User: The target is Polymerase nucleotidyl transferase domain-containing protein: MDKREAVNEAIDKVRAYKSLVKKYFPVPVEKVYLFGSYAKGSFRKDSDIDVAIVVNHIEGDFFSIDPLLWNLKHQIDDRIEPILIATDSDMVDFLGEVKKFGMEIV

The starting antibody Fv is: VH: QVQLVQSGAEVKKPGASVKVSCKASGYTFTSYNMEWVRQAPRQGLEWMGEIYGFSDHTRLNQKFKDRVTMTRDTSTSTVYMELSSLRSEDTAVYYCARRDYGGALDYWGQGTLVTVSS VL: DIVMTQTPLSLSVTPGQPASISCRSSQSIKRKYGNTLLYWYLHKPGQPPQLLIYEVSNRASGVPDRFSGSGSGTDFTLKISRVEAEDVGVYYCMQAYKKPDTFGGGTKVEIK

Model: These structures and binding effects are model predictions, so experiments might show otherwise.

User: Numbering each chain sequentially, what happens with heavy-chain tyrosine 52 to valine, phenylalanine 54 to glutamate and glycine 102 to tryptophan?

Model: The trio is predicted to be very harmful. Originally, Tyr52 rests on target Gln75, Phe54 on target Lys23 and Tyr24, and Gly102 grazes target Pro67. The variant has no reliable placement, so no single swap can be blamed.

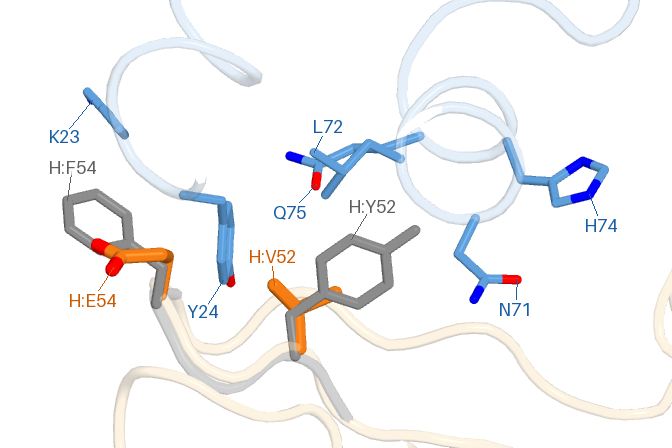
Heavy-chain phenylalanine 54 to glutamate and tyrosine 52 to valine, overlaid on the earlier pose near target Tyr24 and Gln75, with old side chains gray, new ones orange and target residues blue. The close-ups each come from a single predicted structure, whose polar contacts are dashed; only those that persist from model to model count as bonds in the text.

User: What about heavy-chain tyrosine 52 to leucine and tyrosine 101 to isoleucine, with light-chain arginine 31 to phenylalanine?

Model: This greatly underperforms in silico. Tyr101 lies against target Leu68, and Arg31 forms a salt bridge to target Asp66 that phenylalanine cannot make. No dependable complex emerges.

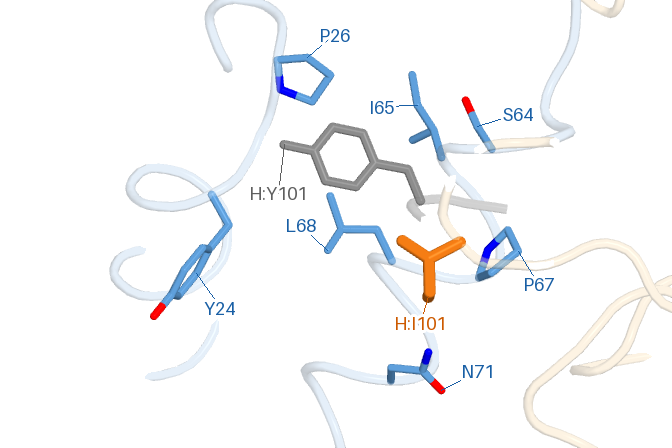
Heavy-chain tyrosine 101 to isoleucine, near target Pro67 and Leu68.

User: And heavy-chain tyrosine 52 to threonine, with light-chain arginine 31 and tyrosine 33 both to phenylalanine?

Model: It is far inferior by the score. Besides Arg31's charge, it removes the Tyr33 hydroxyl, whose hydrogen-bond partner is target Asp50. The binding mode becomes uncertain.

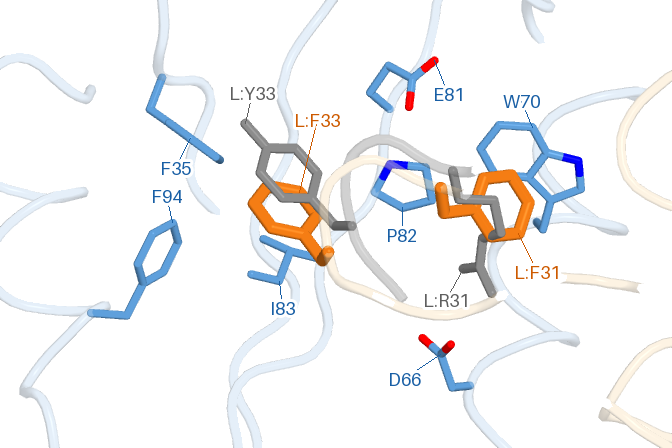
Light-chain tyrosine 33 and arginine 31 to phenylalanine, overlaid on the earlier pose near target Phe35 and Asp66.

User: How does light-chain tyrosine 97 to histidine fare alone?

Model: It is expected to reduce affinity. Both residues touch target Trp70 and hydrogen-bond to it through their backbone, so the contacts leave the drop unexplained.

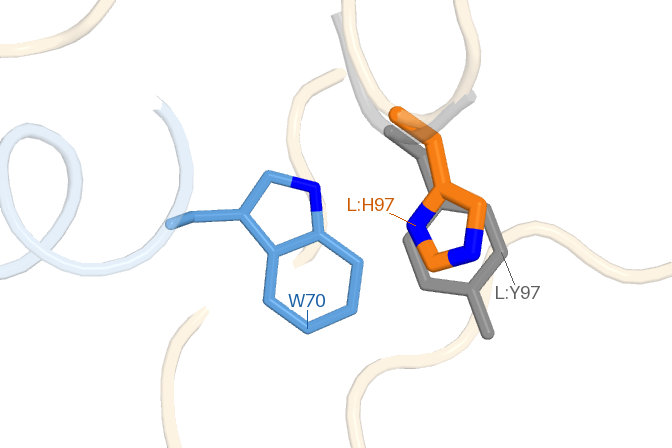
Light-chain tyrosine 97 to histidine, beside target Trp70.

User: What of heavy-chain arginine 99 to tyrosine, with light-chain arginine 31 to serine and tyrosine 33 to valine?

Model: This round is predicted to be very harmful. Arg99 only brushes target Asn71, but Arg31 covers target Trp70, and Tyr33 nestles against target Phe35, Pro82 and Ile83. Shorter side chains may leave gaps, though the variant cannot be placed reliably. The starting design remains the template.

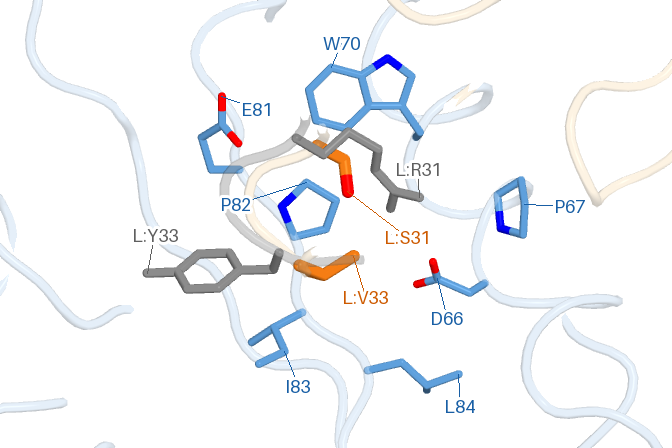
Light-chain tyrosine 33 to valine and arginine 31 to serine, overlaid on the earlier pose near target Trp70 and Ile83.

User: And heavy-chain arginine 59 to lysine with glycine 103 to isoleucine?

Model: The pair outperforms in silico and becomes the template. Lys59 gives up a salt bridge to target Asp78 but leans on target His74, keeping the hydrogen bond to its backbone. Ile103 puts a nonpolar side chain against target Pro67, which glycine hardly reaches. Either swap could be responsible.

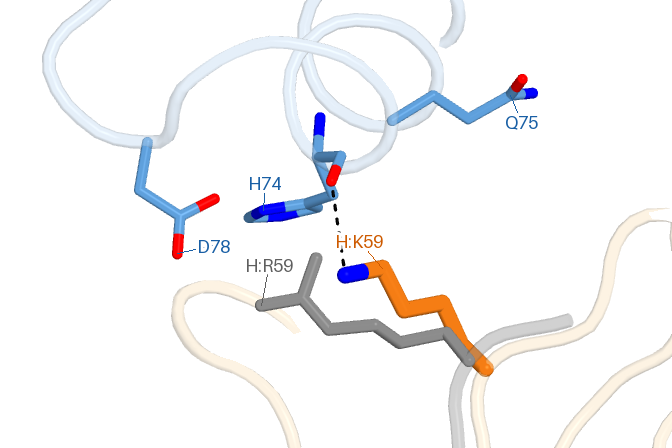
Heavy-chain arginine 59 to lysine, near target His74 and Asp78.

User: Next, heavy-chain histidine 57 to asparagine and isoleucine 103 to valine?

Model: They are predicted to be harmless, without a gain, so the template stays. Asn57 adds a hydrogen bond to target Gln75 and Val103 still meets target Pro67, while heavy-chain Tyr101 loses its packing against target Leu68.

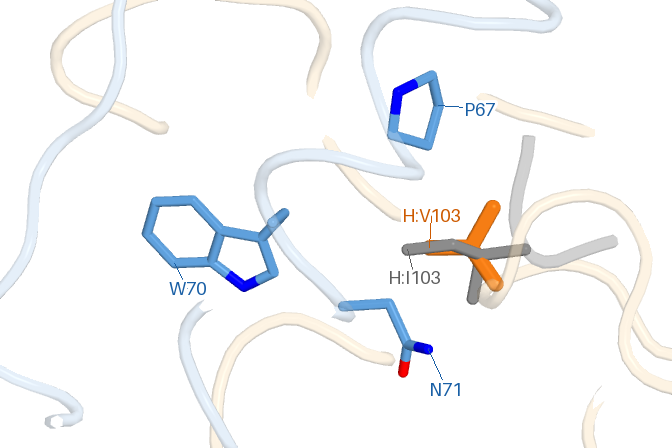
Heavy-chain isoleucine 103 to valine, near target Pro67.

User: What about heavy-chain lysine 59 to histidine with light-chain tyrosine 97 to valine?

Model: That is inferior by the score. His59 scarcely reaches target His74 and loses the hydrogen bond. Val97 keeps its contacts with target Trp70, though it offers less surface.

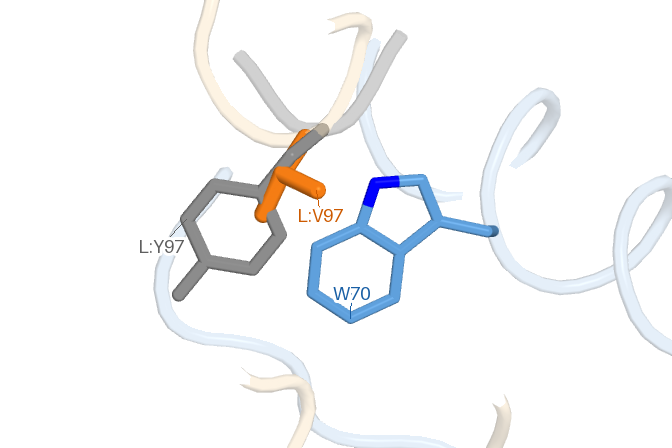
Light-chain tyrosine 97 to valine, beside target Trp70.

User: And heavy-chain phenylalanine 54 to aspartate, histidine 57 to isoleucine and arginine 99 to tryptophan?

Model: Together they are expected to reduce affinity sharply. In the template, Phe54 touches target Tyr24 and Leu72, His57 touches target Gln75, and Arg99 has no steady partner. Without a trustworthy new pose, the cause is unclear.

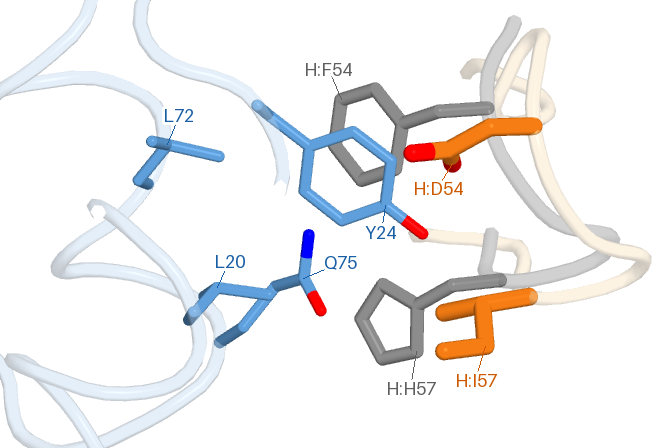
Heavy-chain phenylalanine 54 to aspartate and histidine 57 to isoleucine, overlaid on the earlier pose near target Tyr24 and Gln75.

User: What does light-chain arginine 31 to methionine do?

Model: Even alone, it is predicted to be very harmful. No convincing complex remains. Methionine is long enough to lie along target Trp70 but cannot form a salt bridge with target Asp66, suggesting that the charge matters.

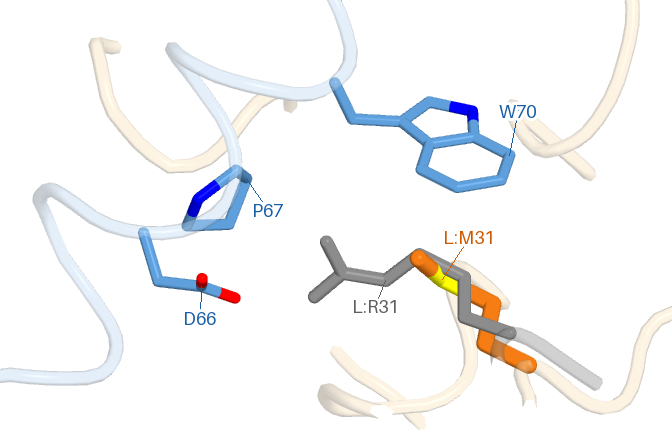
Light-chain arginine 31 to methionine, overlaid on the earlier pose near target Asp66 and Trp70.

User: And heavy-chain histidine 57 to leucine?

Model: It is superior by the score and joins the template. Leu57 still rests on target Gln75, and hydrogen bonds appear from heavy-chain Glu50 to target Asn71 and from the heavy-chain Thr58 backbone to target Gln75. Leucine may seat the loop better.

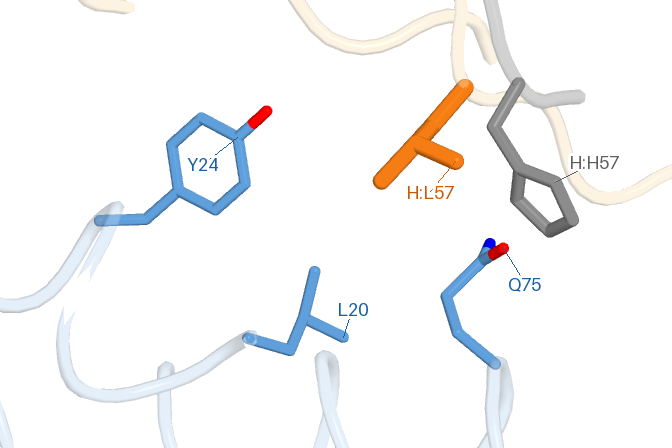
Heavy-chain histidine 57 to leucine, near target Tyr24 and Gln75.

User: How about light-chain lysine 99 to leucine?

Model: This swap underperforms in silico. Leucine keeps contact with target His74 but loses lysine's hydrogen bond to target Asn71, so the polar tip probably contributes. Heavy-chain Lys59 also loses its bond to target His74.

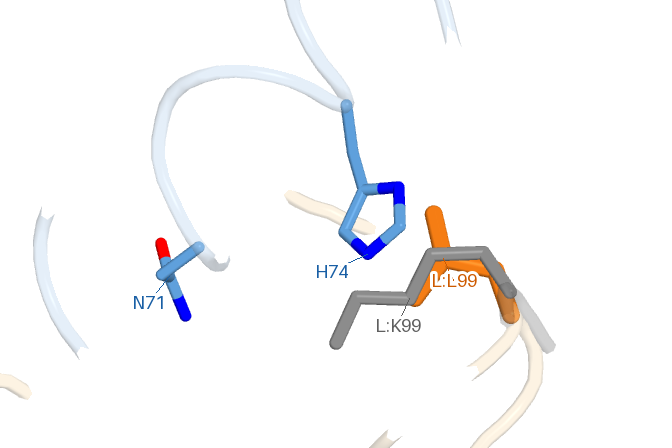
Light-chain lysine 99 to leucine, near target Asn71 and His74.

User: What about returning heavy-chain lysine 59 to arginine?

Model: That is expected to reduce affinity. The salt bridge to target Asp78 returns, but heavy-chain Glu50 and Tyr52 lose hydrogen bonds to target Asn71. The bulkier tip may cost its neighbours more than it gains.

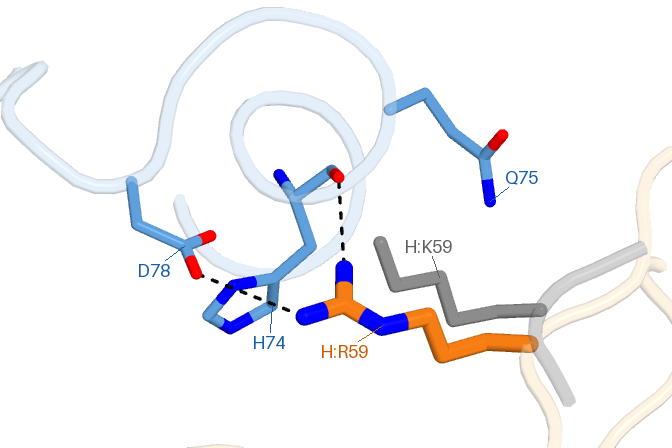
Heavy-chain lysine 59 to arginine, near target His74 and Asp78.

User: And heavy-chain phenylalanine 54 to tyrosine, with light-chain lysine 32 to isoleucine and tyrosine 33 to phenylalanine?

Model: By the score, this is far inferior. Tyr54 stays on target Tyr24, but Ile32 forfeits salt bridges to target Asp48 and Asp50, and Phe33 loses tyrosine's packing and its bond to Asp50. Leaving that acidic patch unpartnered plausibly hurts.

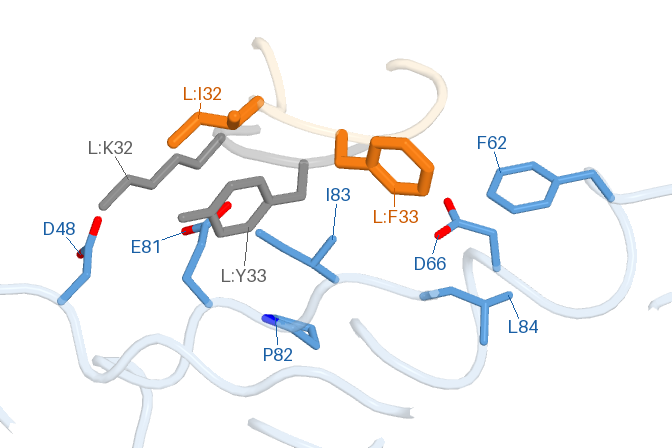
Light-chain tyrosine 33 to phenylalanine and lysine 32 to isoleucine, near target Asp48 and Glu81.

User: What of heavy-chain threonine 58 to isoleucine?

Model: It is predicted to be neutral, and the template keeps threonine. The hydrogen bond to target Gln75 comes from the backbone, which either residue supplies.

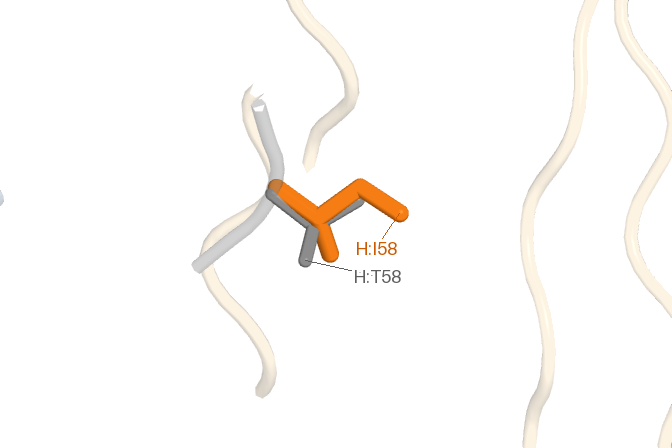
Heavy-chain threonine 58 to isoleucine, with no target residue close enough to draw.

User: Next, heavy-chain asparagine 33 to serine with light-chain arginine 31 to glutamine?

Model: The pair underperforms in silico. Ser33 drops a faint contact with target Asn71. Gln31 stays on target Trp70 without the salt bridge to target Asp66, again pointing to charge, though this round does not isolate it.

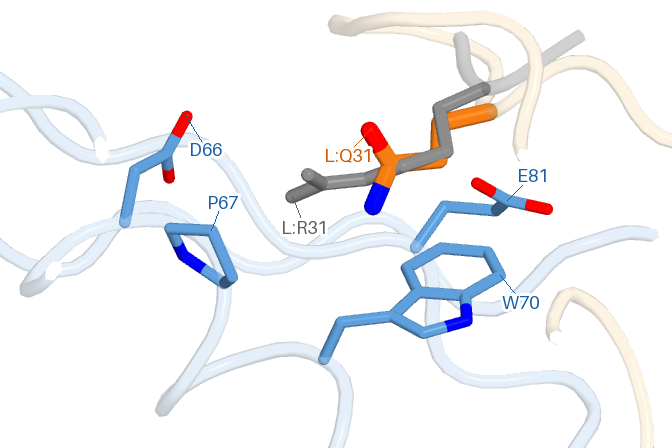
Light-chain arginine 31 to glutamine, near target Asp66 and Trp70.

User: And heavy-chain phenylalanine 54 to aspartate, tyrosine 101 to methionine and alanine 104 to asparagine?

Model: These are expected to enhance affinity, and all enter the template. Asp54 still meets target Tyr24, Met101 only skims target Leu68, and Asn104, like alanine, has no steady partner, which explains little. The gain may be indirect: heavy-chain Tyr52 now reaches target Tyr24, heavy-chain Ile103 target Asn71, and light-chain Glu55 target Pro67.

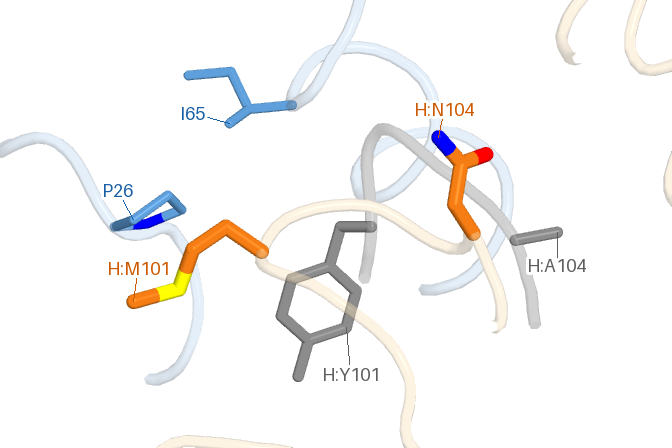
Heavy-chain tyrosine 101 to methionine and alanine 104 to asparagine, near target Pro26 and Ile65, with the old binder overlaid on the new pose.

User: How about light-chain tyrosine 33 to leucine, glycine 34 to alanine and tyrosine 97 to histidine?

Model: The combination is predicted to be harmful. Leu33 touches target Ile83 and Phe94 but abandons target Phe35 and Asp50. Ala34 grazes target Asp66 as glycine does. His97 keeps its contacts, yet it underperforms alone and may share the blame.

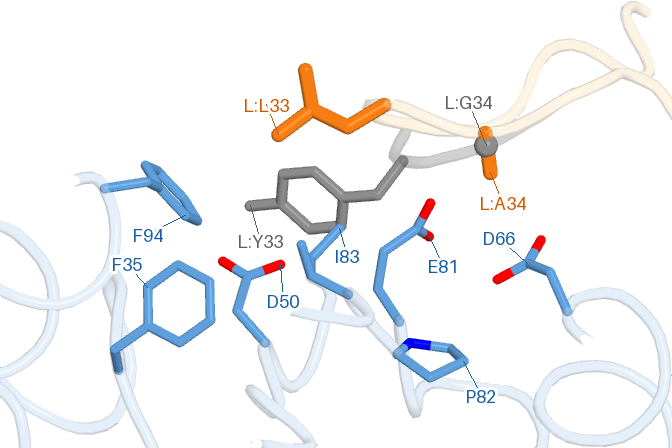
Light-chain tyrosine 33 to leucine and glycine 34 to alanine, near target Asp50, Asp66 and Ile83.

User: Which design is best overall?

Model: The current template, far superior to the start by the score, carries heavy-chain Asp54, Leu57, Lys59, Met101, Ile103 and Asn104: VH: QVQLVQSGAEVKKPGASVKVSCKASGYTFTSYNMEWVRQAPRQGLEWMGEIYGDSDLTKLNQKFKDRVTMTRDTSTSTVYMELSSLRSEDTAVYYCARRDMGINLDYWGQGTLVTVSS VL: DIVMTQTPLSLSVTPGQPASISCRSSQSIKRKYGNTLLYWYLHKPGQPPQLLIYEVSNRASGVPDRFSGSGSGTDFTLKISRVEAEDVGVYYCMQAYKKPDTFGGGTKVEIK

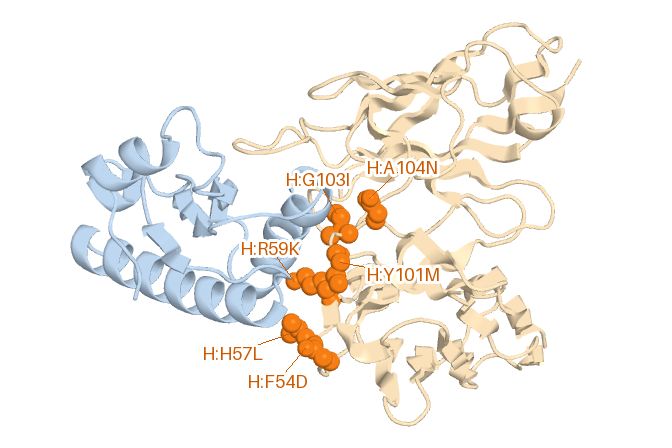
The final complex, with the target pale blue, the binder pale orange and changed side chains as orange spheres.

User: What does this target want from a binder?

Model: On the light chain, the predictions favor positive charges at 31 and 32, facing target Asp66, Asp48 and Asp50. They also favor tyrosine at 33 for both packing and hydrogen bonding, tyrosine at 97 against target Trp70, and lysine at 99 reaching target Asn71.

On the heavy chain, they favor leucine at 57 against target Gln75, lysine over arginine at 59 beside target His74, and probably a branched nonpolar residue at 103 on target Pro67. Glu50 and Tyr52 support this patch, while 54, 58 and 101 appear more tolerant.

They disfavor neutralizing those light-chain charges, replacing those tyrosines, or gaining a salt bridge at the expense of neighbouring hydrogen bonds.